# Reading a minibinder interface on ribonuclease VapC

The target, ribonuclease VapC from Actinomycetes (possibly just one domain of it): MIVIVADTSALLASVDESHPAMEASRSVLEHAGLIVLSPLVLAEADHLLRRIAGAAVRQEFLDGIVEETRRGRVKLPEITGDVMAASRGVMRRYGALDLDLADAVNVVLASEFRTDAVLTFDRRDFRSIRPLTAHKTFRILPDDM

The starting design, a 73-residue minibinder: MSFFERYAPAVEPNPALAAVYDEIRSIYERDGSISGEDAARLERMLREAGRASDESRDIAKILYIFVLYVPRD

In silico complex, binder last:
């Protein structure tokens, strides 16, 4: 069983039939035992789906999240004050990267769920950041499969 | 339908986005890939074009997700 942290880029590609990464991203999601989905990522994905998909695709995506949460395959973790403090620490440590809050939260969530696996296309940032666990580097999916 | 066919209508209202879209399409159709140098340049162009409005910013992000994924030689 693999635990992954989902980022917006690959998540959106997984539902965009025109995107060349659709099948690879979908495959990672289908084979994961647990998908850690930040509420920040979910909100961004929902927002961008208004631009890229009709109502049916957006509805199907959100209903899928509800179903997968019910099954225990998706976890929507609480973004507590402690998570926020740790995330700001990541942002300060990697100031030159100018990380978005959502990226920093994903780094913290990867540590909380004891995984090095991130579903993302953002190779530059995630190759540059050292995991907060004992892992030496992030496993960037689908690239590193 | 290809990524470019799908998003052609979305960029039409914004000439700056349409120009970046055309360049992404040209590079990809020529090479089948986008170099790291080109990806960095395209990112900057998309960020600039996206400043015109919230809609432009969202469309620029969608185009950038394509640029981020495409294999590099």
């Amino acid at each position: 069983m693999i635990v992954i942290v989902a980022d917006t880029s690959a998540l959106l590609a997984s539902v965009d039939e025109s995107h060349p990464a659709m099948e690879a991203s979908r495959s990672v999601l289908e084979h994961a035992g647990l998908i850690v989905l930040s509420p920040l990522v979910l909100a961004e994905a929902d927002h961008l789906l208004r631009r890229i998909a009709g109502a049916a695709v957006r509805q199907e995506f959100l209903d899928g999240i509800v179903e997968e949460t019910r099954r225990g395959r998706v976890k929507l973790p609480e973004i507590t004050g402690d998570v926020m403090a740790a995330s700001r620490g990541v942002m300060r440590r990697y100031g030159a990267l100018d990380l978005d809050l959502a990226d920093a939260v994903n780094v913290v969530l990867a540590s909380e769920f004891r995984t090095d696996a991130v579903l993302t296309f953002d190779r530059r940032d995630f190759r540059s950041i050292r995991p907060l666990t004992a892992h030496k580097t992030f496993r960037i999916l689908p690239d590193d499969m | 339908m290809s990524f470019f066919e799908r998003y052609a209508p979305a960029v039409e209202p914004n000439p700056a986005l349409a120009a970046v879209y055309d360049e992404i399409r040209s590079i990809y159709e020529r090479d089948g890939s986008i170099s790291g140098e080109d990806a960095a340049r395209l990112e900057r162009m998309l960020r600039e074009a996206g400043r015109a409005s919230d809609e432009s910013r969202d469309i620029a992000k969608i185009l950038y997700i394509f640029v981020l994924y495409v294999p590099r030689d």

The target's site combines a helix bearing Glu44, His47, Leu48, Arg51 and Ile52, a loop from Asp16 to Ala21, and a patch around Ser9, Phe121 and Arg123. The binder meets it mainly with its first and fourth helices. All structures and binding effects here are computed, not measured, and may be mistaken.

## Design 1: Phe3→Met

Phe3, in the binder's first helix, rests against target His19. Methionine here is predicted to be harmful. It finds no lasting partner, and binder Arg6 loses its hold on target Ser18 and Ile52. A flexible chain probably replaces the flat ring poorly.

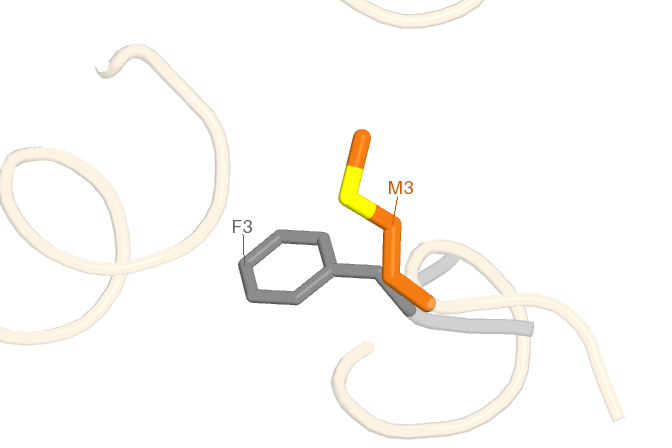
Phe3→Met, with the old side chain gray and the new one orange; target residues, blue in these close-ups, are too distant to appear here. These views use one predicted model apiece and draw its polar contacts as dashes; the text goes by what most predictions agree on, which may be fewer bonds.

## Design 2: Tyr7→Glu

Binder Tyr7 hydrogen-bonds to target Asp16. The variant is far inferior by the score, and no reliable complex emerges. Glutamate would put a negative charge beside the aspartate, likely trading a hydrogen bond for repulsion.

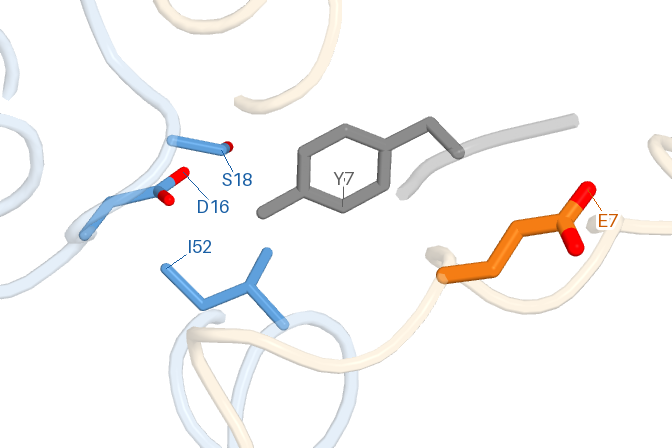
Tyr7→Glu, with target Asp16, Ser18 and Ile52.

## Design 3: Ser2→Gln

Ser2, just ahead of the binder's first helix, only grazes target Ser18. Glutamine is predicted to be helpful and is carried forward. It packs against Ser18, presumably thanks to its longer reach. Binder Met1 also meets target Pro20, and binder Arg72 pairs with target Asp143.

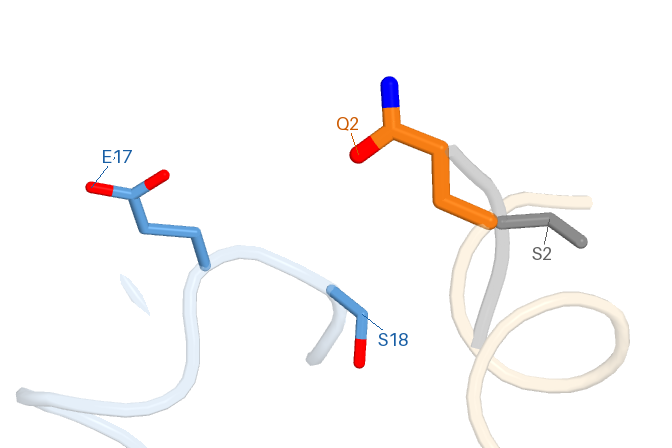
Ser2→Gln, with target Glu17 and Ser18.

## Design 4: Ile65→Ser

Ile65, in the binder's fourth helix, lies against target Ser9 and Phe121. By the score, this design is far inferior to the best design so far. Serine keeps the Phe121 contact and hydrogen-bonds to target His19, but the binder shifts, losing several N-terminal contacts with target Ser18 and Pro20. In this setting, the smaller side chain may let the helix settle differently.

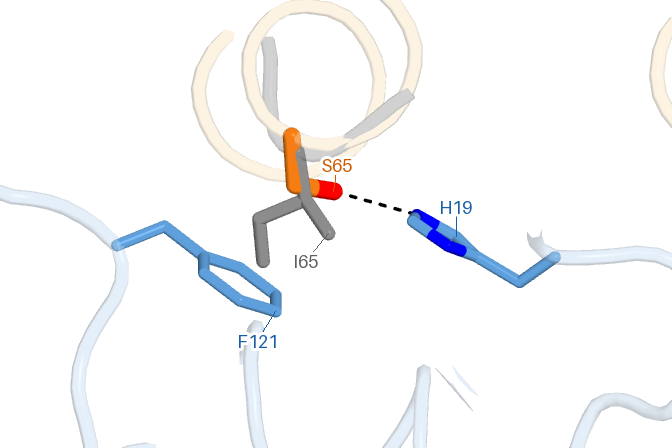
Ile65→Ser, with target His19 and Phe121.

## Design 5: Tyr69→Met

Binder Tyr69 contacts target His19, Pro20, Ala21 and Phe121, while its backbone hydrogen-bonds to target Arg123. The change is predicted to be very harmful, leaving no dependable binding mode. A broad ring can bridge the target's loop and Phe121, which slender methionine probably cannot.

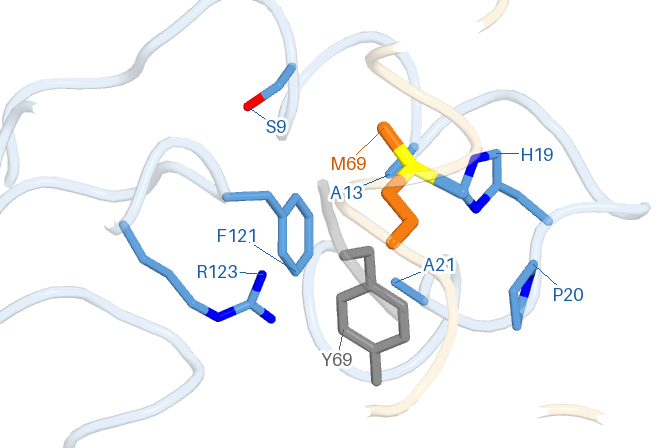
Tyr69→Met, with target residues including His19, Pro20, Ala21, Phe121 and Arg123.

## Design 6: Phe3→Leu

In the best design so far, binder Phe3 packs against target Ser18 and His19 and shares a backbone hydrogen bond with Ser18. Leucine proves far inferior by the score. It moves over to target Asp16, Ile52 and Ala53, and the binder repositions, with its Gln2 and Arg6 no longer packing on Ser18. Together with the methionine result, this suggests that hydrophobicity alone cannot replace the ring.

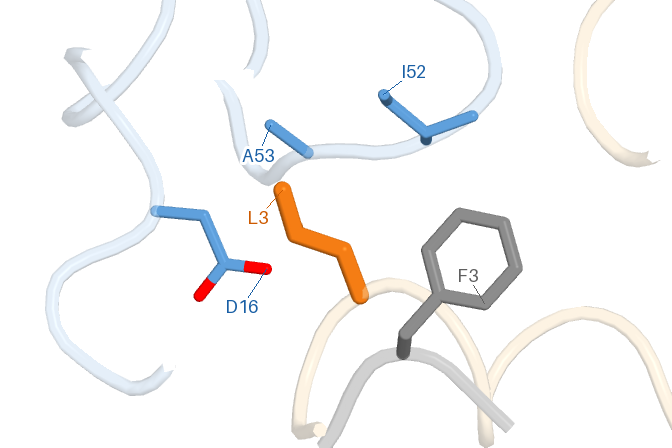
Phe3→Leu, with target Asp16, Ile52 and Ala53.

## Design 7: Gln2→Glu, Asp58→Asn and Lys61→Gln

Binder Gln2 touches target Ser18, and Lys61 touches target Leu48. Binder Asp58 lies against Leu48 too, hydrogen-bonds to target His47 and forms a salt bridge with target Arg51.

Together, the changes are predicted to be harmful. Glu2 stays on Ser18, but the binder slides: Asn58 hydrogen-bonds to target Glu44, and Gln61 to target Ser9 and Asp122. Neutralizing position 58 may release the helix from Arg51, though no change is tested alone.

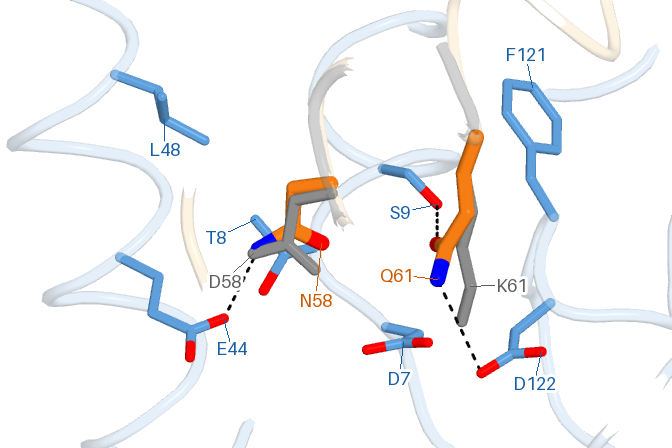
Asp58→Asn and Lys61→Gln, with target residues including Ser9, Glu44, Leu48 and Asp122.

## Design 8: Asp54→Glu, Tyr64→Lys and Ile65→Ser

All three sit in the binder's fourth helix. Asp54 brushes target Arg51, Tyr64 has no regular partner, and Ile65 packs against target Ser9 and Phe121.

The combination is superior by the score, and all three changes are kept. Glu54 only skims target His47 and Arg51, and Lys64 makes no stable contact. Ser65 touches Phe121 and hydrogen-bonds to target His19, while binder Tyr7 gains target Ile52. Serine made the same contacts in design 4 and fared badly, so its effect seems to depend on the accompanying changes. The contacts do not reveal how.

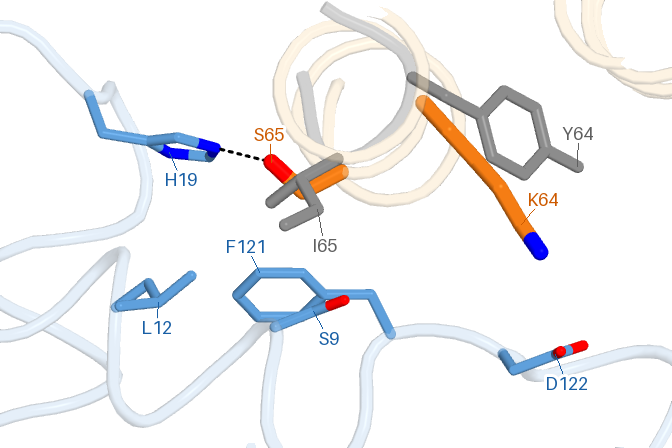
Ile65→Ser and Tyr64→Lys, with target residues including Ser9, His19 and Phe121.

## Design 9: Lys61→Arg

Binder Lys61 now forms a salt bridge with target Glu44. Arginine is predicted to be harmless but brings no gain, so lysine stays. The new side chain keeps the bridge, as its charge would suggest, and adds packing on target Leu48.

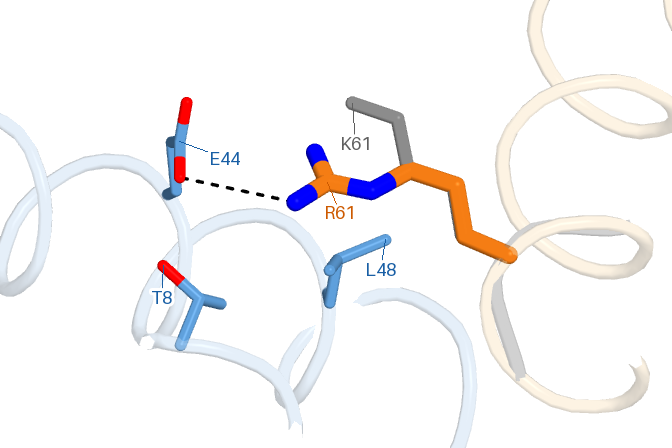
Lys61→Arg, with target Thr8, Glu44 and Leu48.

## Design 10: Lys61→His

The same binder lysine, paired with target Glu44, becomes a shorter, mostly neutral residue. The score is essentially unchanged, and lysine again remains. Histidine packs on target Leu48 without the salt bridge, so either the bridge contributes little or the packing compensates.

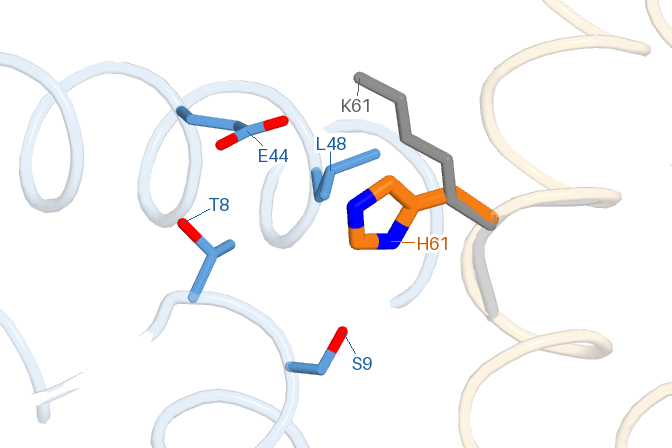
Lys61→His, with target Thr8, Ser9, Glu44 and Leu48.

## Design 11: Tyr69→Trp

Binder Tyr69 currently covers target Pro20, Ala21 and Phe121, with its backbone bonded to target Arg123. Tryptophan comes out level by the score and is not adopted. It preserves those contacts and also reaches target His19, Ala24 and Pro142. Given the methionine result, an aromatic ring seems to matter here, while extra area adds little.

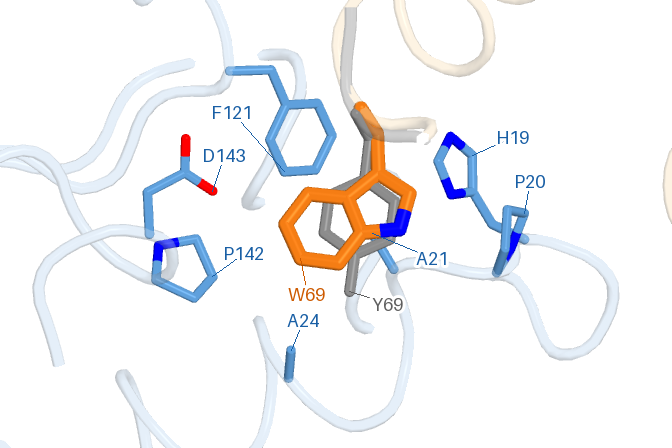
Tyr69→Trp, with target residues including His19, Pro20, Ala21, Ala24, Phe121 and Pro142.

## Design 12: Gln2→Ser, Ala10→Pro and Glu54→Asp

Binder Gln2 packs on target Ser18, Ala10 has no consistent target contact, and Glu54 lightly touches target His47 and Arg51. This set is predicted to be very harmful, and the binder cannot be placed with confidence. Two changes restore starting residues, which makes proline a natural suspect, since it could distort the first helix. Its effect is not isolated, however.

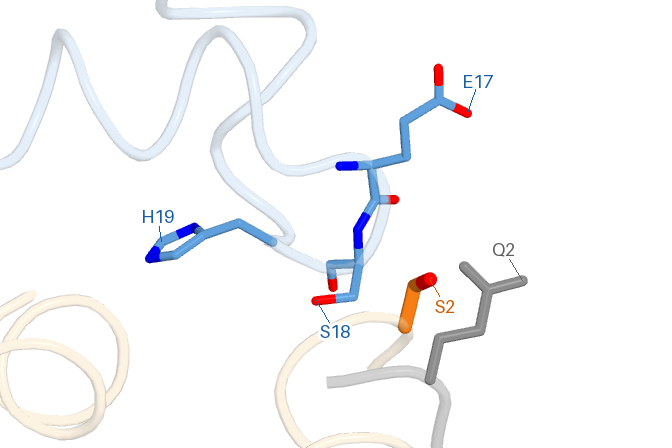
Gln2→Ser, with target Glu17, Ser18 and His19.

## Design 13: Arg6→Met, Asp58→Ser and Phe66→Trp

Binder Arg6 touches target Ser18 and hydrogen-bonds to the backbone of target Ile52. Binder Asp58 engages target His47, Leu48 and Arg51, and Phe66 rests on target Pro20.

The score puts this design far below the best design so far. In a displaced pose, Met6 packs on Ile52, Ser58 retains only Leu48, and Trp66 spreads across target Ser18, His19 and Pro20. Lost polar anchors or added bulk could each be responsible.

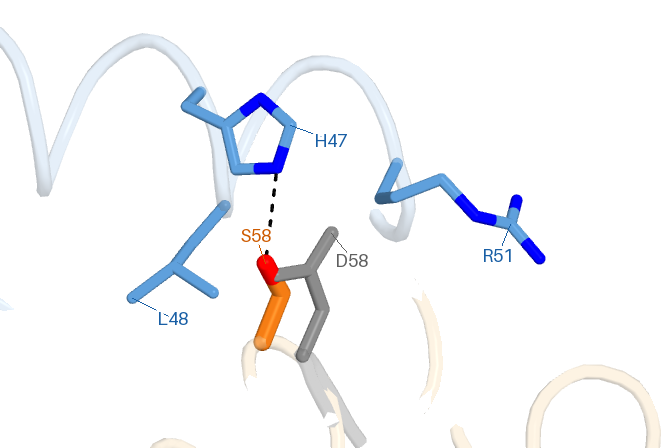
Asp58→Ser, with target His47, Leu48 and Arg51.

## Design 14: Phe66→Ser

Phe66, in the binder's fourth helix, sits against target Pro20. Serine is predicted to do severe harm, and no convincing complex forms. Aromatic rings stack well on proline, and a small polar side chain probably leaves that surface uncovered.

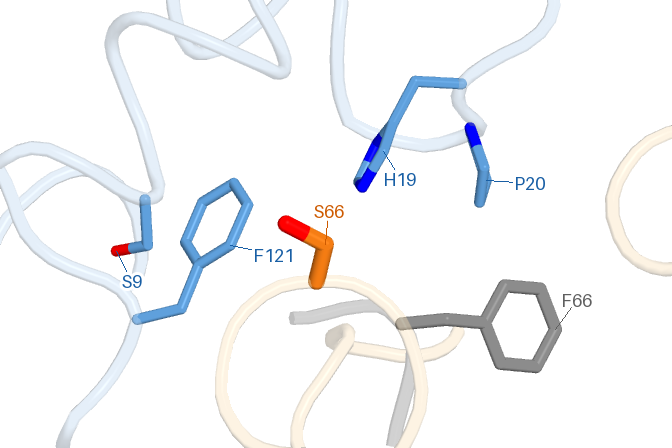
Phe66→Ser, with target Ser9, His19, Pro20 and Phe121.

## Design 15: Val70→Ile

Val70, in the loop after the binder's fourth helix, makes only glancing contact with target Pro20. Isoleucine is superior by the score and is retained. Its backbone hydrogen-bonds to target Arg123. Elsewhere, binder Phe66 gains target His19, Ile62 gains target Leu48, and Phe3 recovers its backbone bond to target Ser18, though Ser65 leaves His19 and target Phe121. Since the new bond at position 70 uses the backbone, the larger side chain probably acts indirectly, by adjusting how the loop sits.

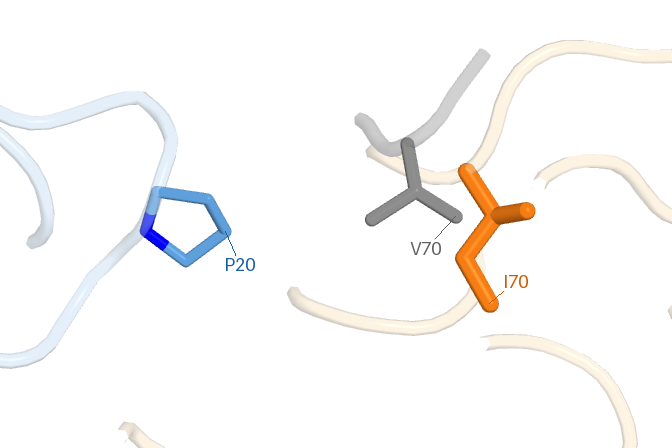
Val70→Ile, with target Pro20.

## Design 16: Glu55→Asp

Binder Glu55 packs along target Arg51. Shortening it is predicted to be very harmful. Asp55 forms a salt bridge with Arg51, but binder Phe3 and Arg6 lose contacts with target Ser18 and His19. Reaching the arginine with a shorter side chain may draw the binder away from that loop.

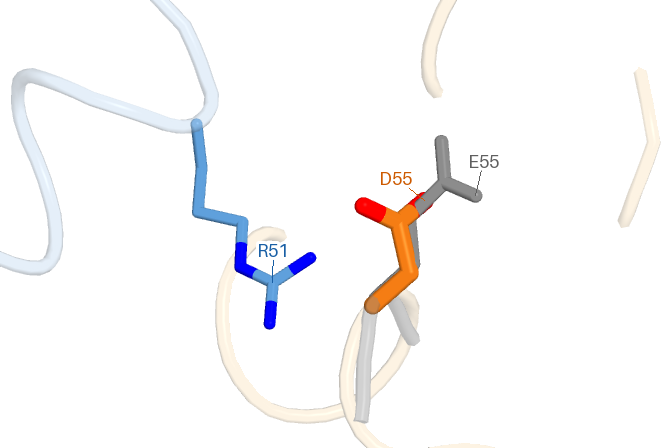
Glu55→Asp, with target Arg51.

## Design 17: Tyr21→Ser

Tyr21, in the binder's second helix, has no persistent contact with the target. By the score, the variant is far inferior. Serine finds no partner either, yet binder Phe3 and Arg6 again lose contacts with target Ser18 and His19. Direct contacts cannot explain this; the tyrosine may support the binder's own fold.

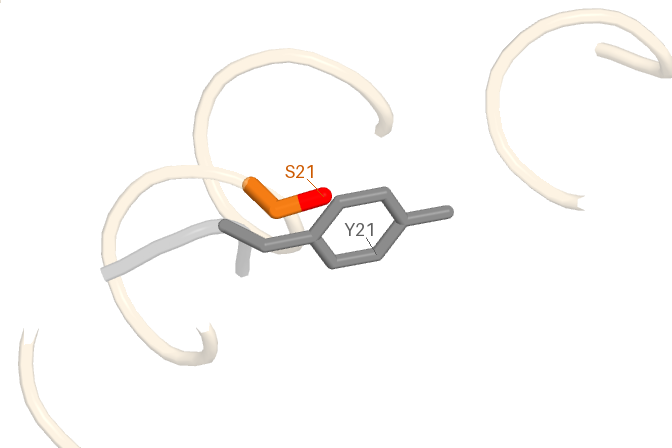
Tyr21→Ser, with no target residue near enough to be drawn.

## What the predictions favor

Design 15 is the best overall, far superior to the start by the score and with a confidently modelled interface. It carries Ser2→Gln, Asp54→Glu, Tyr64→Lys, Ile65→Ser and Val70→Ile.

Its sequence: MQFFERYAPAVEPNPALAAVYDEIRSIYERDGSISGEDAARLERMLREAGRASEESRDIAKILKSFVLYIPRD

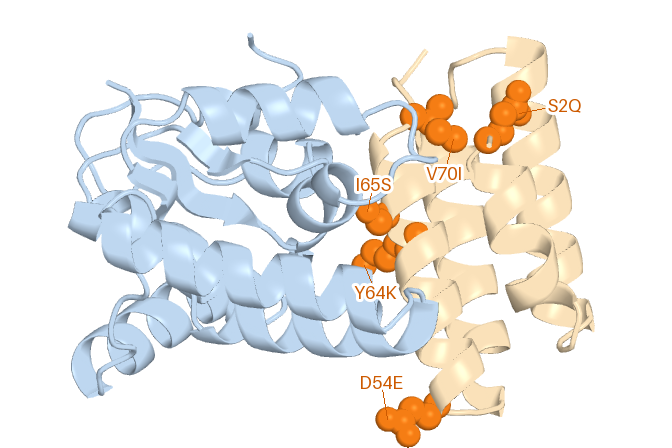
The final complex, with the target pale blue, the binder pale orange and the side chains that differ from the start as orange spheres.

The predictions favor aromatic rings against the target's His19–Pro20 loop: Phe at binder positions 3 and 66, and Tyr or Trp at 69, which also reaches target Phe121. Nearby, binder Tyr7 hydrogen-bonds to target Asp16 and Arg6 pairs with it, while Gln is preferred to Ser at position 2. The backbone of binder residues 68 to 70 holds target Arg123, with Ile preferred to Val at 70.

Along the target's helix, the modelled interface uses binder Asp58 for His47 and Arg51, the longer Glu55 against Arg51, and hydrophobic Ile62 on Leu48 and Ile52. The case for Asp58 rests on combined changes. Position 61 accepts Lys, Arg or His, whereas Ser65 is favored only alongside the changes at 54 and 64.

The predictions argue against an acid facing target Asp16, against losing the interface rings or binder Tyr21, and possibly against proline in the first helix. New salt bridges do not appear to make up for a weakened grip on the target's Ser18–Pro20 loop.